# Fitting an antibody Fv to the surface of a cupin barrel

How does an antibody grip a surface where acidic and basic side chains lie among short strands and loops, with only scattered hydrophobic groups? That was the chemical problem posed by this site on a Cupin 2 conserved barrel domain-containing protein from Pseudomonadota.

Target sequence: MTMRIHVHAELAGDYDLRDLDTFRLDGAHEIKTGIVRIAKGTRSPAAGLRALADHEIGYVVSGKVRVETEAGVLDVSCGDTLIASPDIPHATTALEDTVIFFALAIRCKVE

Starting Fv: VH: QVQLQQSGTELVMPGASVKMSCKASGYTVTKYFMHWVKQRPGQGLEWIGSIFFRYREASHNEKFKGKATLTVDESSSTAYMQLSSLTSEDSAVYFCSRLVAGPYGKDYWGQGTSVTVSS VL: DIVLTQSPAILSVSPGERVSFSCRASQNIGDFLHWYQQRTNESPRLIIKYANTLESGIPSRFSGSGSGTDFTLSINSVESEDIADYYCQQNWNEPRTFGGGTKLELK

Computed backbone of the complex, before any changes:
Amino acid sequence: MTMRIHVHAELAGDYDLRDLDTFRLDGAHEIKTGIVRIAKGTRSPAAGLRALADHEIGYVVSGKVRVETEAGVLDVSCGDTLIASPDIPHATTALEDTVIFFALAIRCKVE
Amino acid sequence: QVQLQQSGTELVMPGASVKMSCKASGYTVTKYFMHWVKQRPGQGLEWIGSIFFRYREASHNEKFKGKATLTVDESSSTAYMQLSSLTSEDSAVYFCSRLVAGPYGKDYWGQGTSVTVSS
Amino acid sequence: DIVLTQSPAILSVSPGERVSFSCRASQNIGDFLHWYQQRTNESPRLIIKYANTLESGIPSRFSGSGSGTDFTLSINSVESEDIADYYCQQNWNEPRTFGGGTKLELK
Repeated sequence: MTMRIHVHAELAGDYDLRDLDTFRLDGAHEIKTGIVRIAKGTRSPAAGLRALADHEIGYVVSGKVRVETEAGVLDVSCGDTLIASPDIPHATTALEDTVIFFALAIRCKVE
Repeated sequence: QVQLQQSGTELVMPGASVKMSCKASGYTVTKYFMHWVKQRPGQGLEWIGSIFFRYREASHNEKFKGKATLTVDESSSTAYMQLSSLTSEDSAVYFCSRLVAGPYGKDYWGQGTSVTVSS
Repeated sequence: DIVLTQSPAILSVSPGERVSFSCRASQNIGDFLHWYQQRTNESPRLIIKYANTLESGIPSRFSGSGSGTDFTLSINSVESEDIADYYCQQNWNEPRTFGGGTKLELK
């Protein structure tokens, strides 16, 4: 095992999501990391709300987003960390050009 | 350079459907939304909806749900809009556009596709 | 839907004069307001984005101001090439909406 460095890549466009690493853990679990650029005025998903089956940890590297949930709306700014529980429908709209580092805690599917 | 090349003029019968195209070149389409805008003669501009190439996720102005269907073909870098159940109110010029998002983004517009629904 | 009301419908000015275009939003939209120019038989073209940011390649005689609900586009010395229709557009909420437009004419 060695240290790996993902050199800063130029992010562009309305929405630019890049996978960084997936850490395979012993057993049926892994952690997936990524980085995403969301241009000011861009919403993800484009319509409605979306829920993921995994825990999400998002750190706002720069910018500001508005997060819509069924319970309400909140703003998340540069330096803030967002923790999203599984199966919570939400949408994210960039109020400024925004870069977010994120990690997903992925559970292996079992029958 | 960035270009949005739209398909040609359509003359169609009421009740029919029309499918128009918008071919993009000069940029990476998978990172951007394509928007569609309607302009009737002597009238202003009306946003129809948008679609994100990579995920093929569309959002529509409620007025155009059921009227307009937005699709994309990533391999040909082409966006499509189909208008169904045409009436005279659908006679217009239709633009595809990469509308501004963010303070550093640029907009680009196709030349427009004219649709005339015969009475 | 957010309604954008542009006034006046027509502006008639002499070359070299200063002109201002008004756009009023039906609710607070922050700075999510953009200005477009459309010359006869052409596609619209962005001139001002996010209320006050001049688009690359647009002459410096164009400027934008305002926030919230009241927005202004100004041309400080009108030239003949500026004859066009001008539209404001917002992307604060979907659907994106446009104002009804203001036509600029020269005397």

Every structure and every verdict on binding came from computational prediction, with nothing measured. HC and LC mark the antibody's heavy and light chains, each numbered sequentially, and residues without a chain label belong to the target.

In the starting model, the first heavy-chain loop, CDR-H1, lay along G13 to D16, while CDR-H2 reached Y15, A46 and R50. CDR-H3 and the light chain converged on K40. Each trial was built on the best design so far, which we will call the template.

## Trial 1: HC F33M, LC F32E and LC N93Q

We begin with three substitutions together. HC F33 touched D14, T42 and A46 and made a backbone hydrogen bond to D14. LC F32 rested against K40 and L95, and LC N93 grazed R66.

Predicted binding was far weaker. No reliable pose emerged, so there were no new contacts to inspect. Removing two aromatic rings may have stripped away important packing, but no single substitution could be blamed.

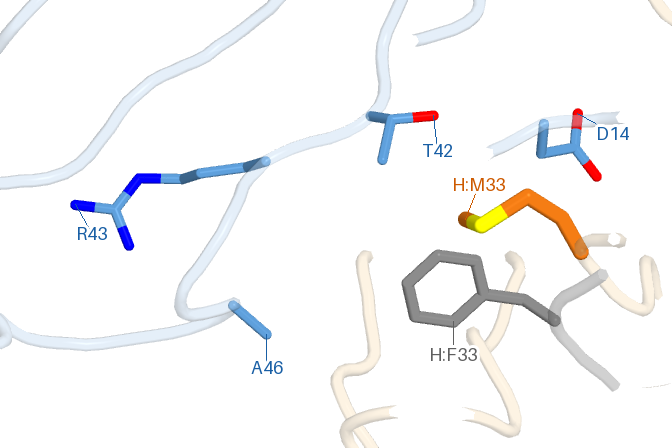
HC F33M near D14, T42, R43 and A46, with the old side chain gray, the new one orange and target residues blue. These views use one predicted model apiece and draw its polar contacts as dashes; the text goes by what most predictions agree on, which may be fewer bonds.

## Trial 2: HC P103K

In CDR-H3, a proline that leaned against K40 became lysine. The design ranked better and became the template.

HC K103 used its backbone to hydrogen-bond to D97, and LC F32 gained contact with G41. Proline lacks an amide hydrogen, so supplying one plausibly explained the gain, although a positive charge near an aspartate may also have helped.

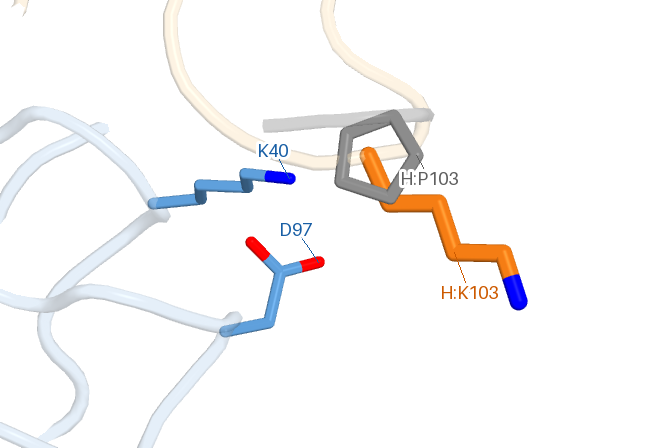
HC P103K with the target's K40 and D97.

## Trial 3: HC Y32V

Over in CDR-H1, valine replaced a tyrosine that covered G13 and D14. This was predicted to weaken binding, and the tyrosine stayed.

Valine reached D14 but not G13, and HC R54 lost a hydrogen bond to the L17 backbone. The short, branched side chain probably could not span this stretch of target loop as the ring had.

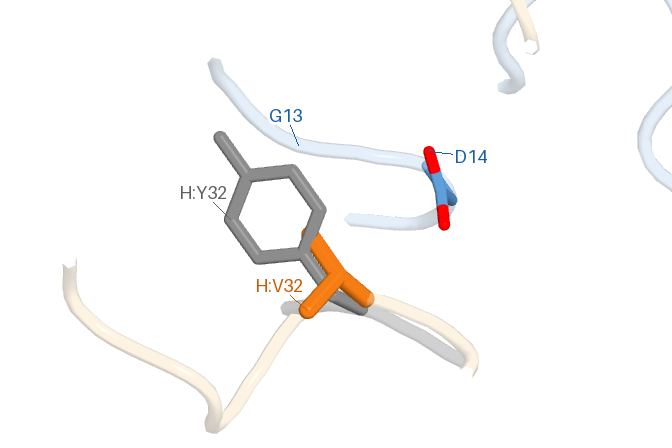
HC Y32V beside the target's G13 and D14.

## Trial 4: LC F32M

This CDR-L1 phenylalanine now touched K40, G41 and L95. Exchanging it for methionine was predicted to be tolerated, with no clear gain, so the template was unchanged.

Methionine kept the same partners, suggesting that a flexible nonpolar chain could stand in for the ring. Elsewhere, HC A101 met G13 and D14 and made a backbone hydrogen bond to R37, while HC Y32 let go of D14, and HC F33 and HC S59 of A46. These shifts may have cancelled out.

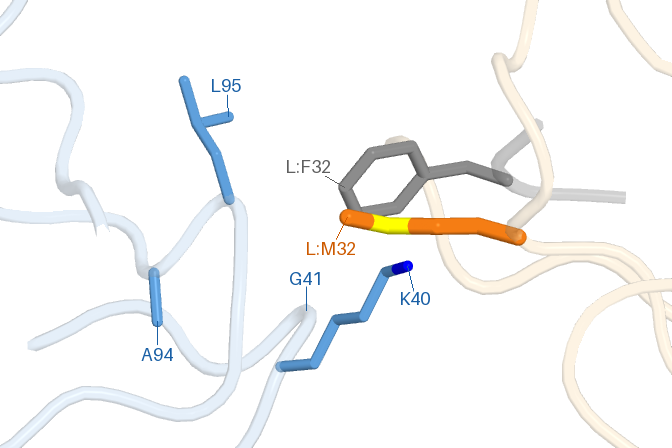
LC F32M among target residues K40, G41, A94 and L95.

## Trial 5: LC F32L

What about leucine in place of that same ring over K40, G41 and L95? The ranking hardly moved, and phenylalanine was retained.

Leucine held K40 and G41 but missed L95, and the heavy-chain contacts shifted as they had with methionine. Nonpolar contact with K40 and G41 was apparently enough here.

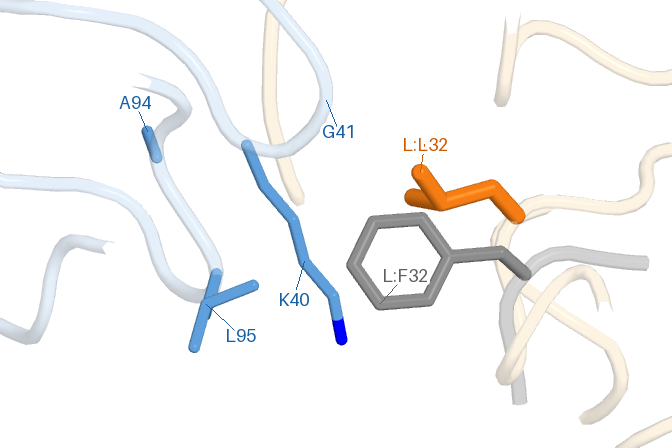
LC F32L with the target's K40, G41, A94 and L95.

## Trial 6: LC W92Y

Tyrosine replaced a CDR-L3 tryptophan that lay against R66 and L95 and bonded to R66 through its backbone. Predicted binding was about the same, and the template stood.

Tyrosine preserved the backbone bond but traded the packing for a side-chain hydrogen bond to R66, seemingly an even exchange.

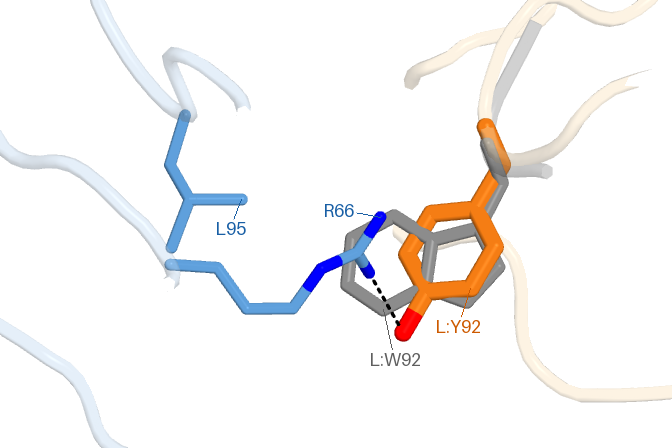
LC W92Y next to the target's R66 and L95.

## Trial 7: HC K31R

HC K31 paired its backbone with those of D14 and Y15, lay against D16 in a salt bridge, and sat near the like charge of R18. Arginine here was predicted to be neutral and was not adopted.

It kept all of those relationships and also touched A12, while LC W92 and LC N93 lost their hydrogen bonds to R66. Either basic side chain appeared able to serve D16.

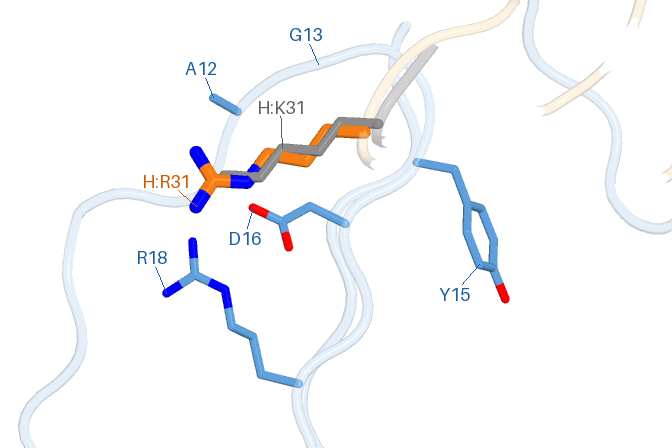
HC K31R with target residues A12, G13, Y15, D16 and R18.

## Trial 8: LC Y50N

In CDR-L2, a tyrosine both pressed against K40 and hydrogen-bonded to its backbone. Changing it to asparagine brought a predicted loss, so the substitution was dropped.

Asparagine still touched K40, but the hydrogen bond was gone. An amide can make such bonds, but this one probably fell short of where the tyrosine hydroxyl had reached.

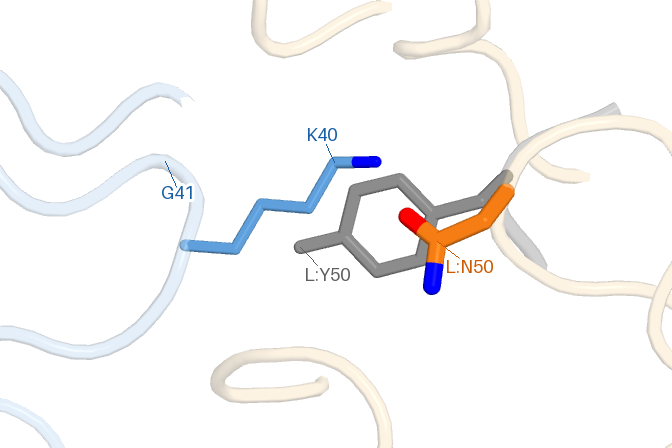
LC Y50N beside the target's K40 and G41.

## Trial 9: HC E57M, HC A58Y and HC S59N

Three neighbours in CDR-H2 changed at once. HC E57 had formed a salt bridge with R50, HC A58 had brushed A47, and HC S59 had touched A46. The variant ranked far worse and was set aside.

HC M57 settled against Y15, HC Y58 found no stable partner, and HC N59 stayed on A46. HC F33 also lost A46, and HC R54 its bond to L17. The missing salt bridge was a plausible cause, though this trial could not isolate it.

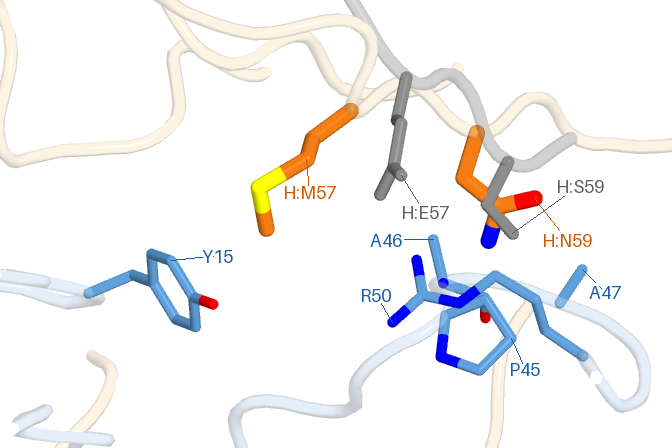
HC E57M and HC S59N with the target's Y15, P45, A46, A47 and R50.

## Trial 10: HC Y55F

Here a tyrosine resting on Y15 gave up its hydroxyl. The substitution was predicted to be tolerated, without displacing the template.

Phenylalanine made the same contact with Y15, which suggested that the ring did the work.

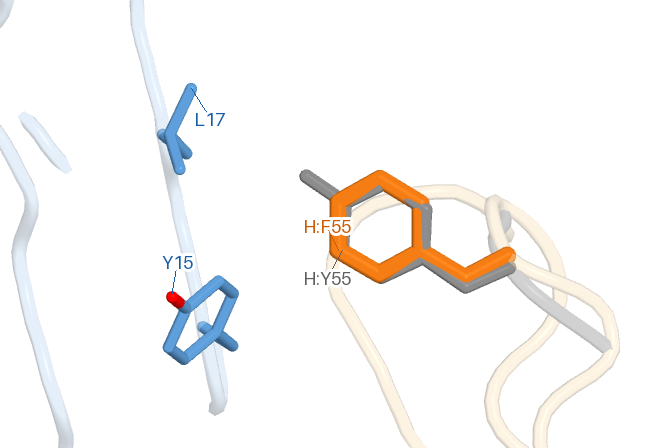
HC Y55F near the target's Y15 and L17.

## Trial 11: HC Y104E, LC G30E and LC E94D

These substitutions lay at the fringe of the interface. HC Y104 only skimmed D97, LC G30 had no consistent contact, and LC E94 just reached A46. Together they were predicted to be advantageous, and all three entered the template.

The new residues were no more engaged than the old ones. Elsewhere, LC R96 gained a hydrogen bond to the G41 backbone, and LC W92 lost its packing against R66. A subtle loop adjustment or the added negative charge may have helped, but the direct contacts did not explain the result.

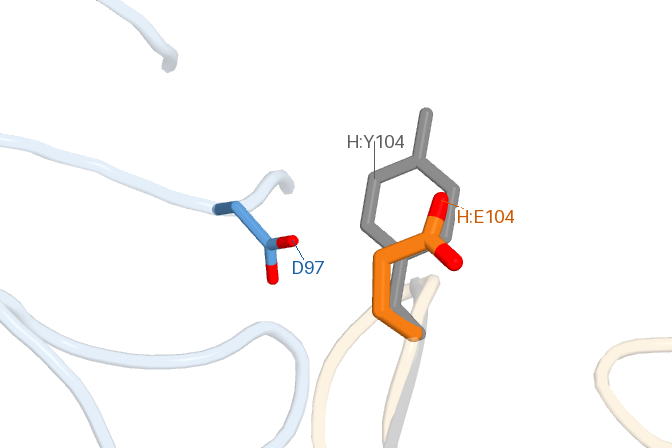
HC Y104E beside the target's D97.

## Trial 12: HC S59I

The small serine touching A46 became isoleucine. Predicted binding was weaker, and serine was kept.

Isoleucine touched both A46 and A47, so more contact did not mean a better design. Its branched bulk may have fitted poorly against this loop, though the contacts alone left the cause unclear.

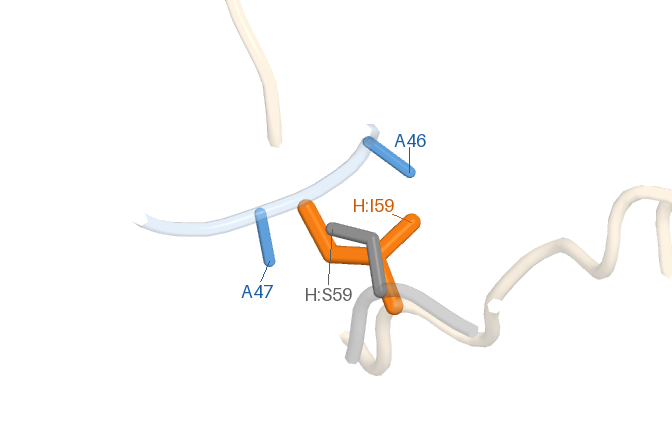
HC S59I with the target's A46 and A47.

## Trial 13: HC G102E

Glutamate replaced the CDR-H3 glycine whose backbone was hydrogen-bonded to that of K40. The result was a large predicted loss, and the template stayed as it was.

Glutamate formed a salt bridge with R37, and HC E57 picked up P45. However, the bond to K40 vanished, as did the one from HC K103 to D97. Glycine probably allowed a close approach or loop shape worth more than the new charge pair.

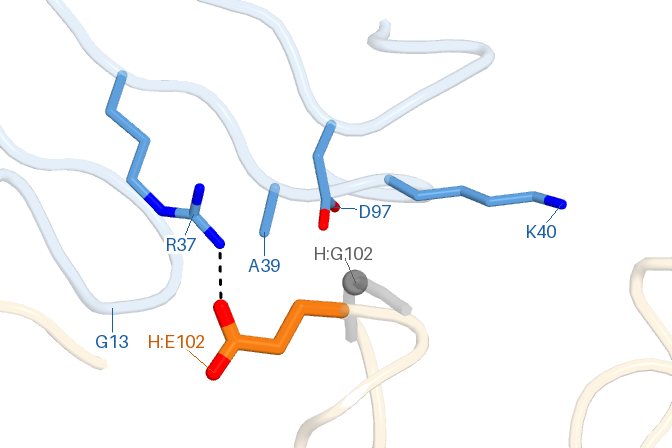
HC G102E among target residues G13, R37, A39, K40 and D97.

## Trial 14: HC K31R, HC F52N and HC K103P

Before these substitutions, HC K31 engaged D14, Y15 and D16, HC F52 lay against Y15, and HC K103 bonded to D97. The combination was predicted to be severely damaging and was discarded.

HC R31 kept the lysine's contacts and added A12, but HC N52 scarcely reached Y15, and HC P103 lost the D97 bond. HC F33 gave up D14 and A46 for Y15, while HC S59 gained contact with A47 and a hydrogen bond to the A46 backbone. Arginine alone had been neutral earlier, so suspicion fell on the lost ring and the restored proline.

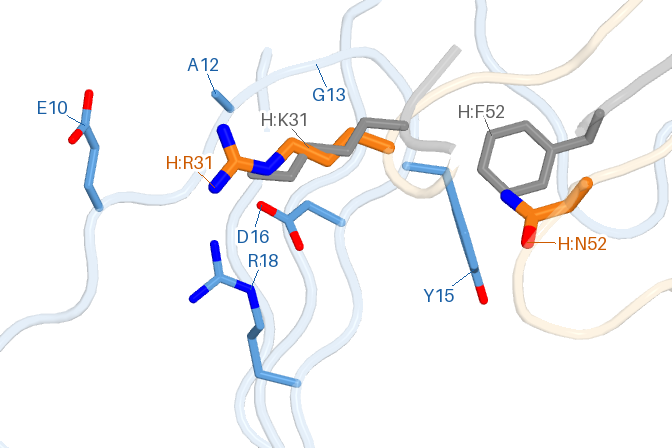
HC K31R and HC F52N with the target's E10, A12, G13, Y15, D16 and R18.

## Trial 15: LC F32Y

This substitution added a hydroxyl to the ring touching K40, G41 and L95. The design ranked far worse and was not carried forward.

Tyrosine still touched K40 and G41 and now hydrogen-bonded to the L95 backbone. But HC K103 lost its bond to D97 and came near the like charge of K40, while the bonds from LC N93 to R66 and LC R96 to G41 disappeared. Since methionine and leucine had been tolerated on an earlier template, accommodating the polar tip may have pulled the surrounding interface out of register.

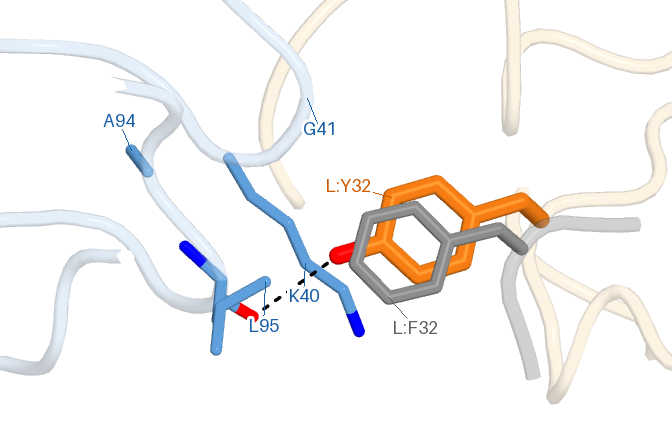
LC F32Y near the target's K40, G41, A94 and L95.

## The resulting design and what the target wants

The best design came from trial 11 and ranked far better than the start, with a confidently predicted interface. It carried HC P103K, HC Y104E, LC G30E and LC E94D.

Final Fv: VH: QVQLQQSGTELVMPGASVKMSCKASGYTVTKYFMHWVKQRPGQGLEWIGSIFFRYREASHNEKFKGKATLTVDESSSTAYMQLSSLTSEDSAVYFCSRLVAGKEGKDYWGQGTSVTVSS VL: DIVLTQSPAILSVSPGERVSFSCRASQNIEDFLHWYQQRTNESPRLIIKYANTLESGIPSRFSGSGSGTDFTLSINSVESEDIADYYCQQNWNDPRTFGGGTKLELK

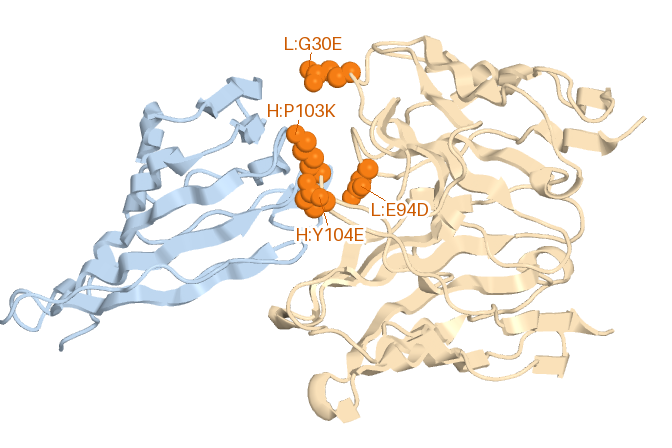
The whole final complex, with the target pale blue, the binder pale orange and side chains that differ from the start as orange spheres.

The predictions favored a binder anchored by backbone hydrogen bonds: HC K31 and HC F33 along D14 and Y15, a glycine at HC 102 against K40, and lysine rather than proline at HC 103 facing D97.

Around those anchors, they favored a basic residue at HC 31 for D16, aromatic bulk at HC 32, a small serine at HC 59, and tyrosine at LC 50 to reach the K40 backbone. LC 32 suited a nonpolar side chain, while HC 55 and LC 92 each accepted another aromatic. The rings at HC 33 and HC 52, the acid at HC 57 opposite R50, and the acidic fringe had support only from combined substitutions. The salt bridge from LC D31 to K40 was never tested.

The predictions argued against shortening the tyrosines at HC 32 and LC 50, adding bulk at HC 59 or HC 102, or putting a hydroxyl on LC F32. Above all, they favored preserving the backbone hydrogen bonds around K40 and D97 over gaining a side-chain contact at their expense.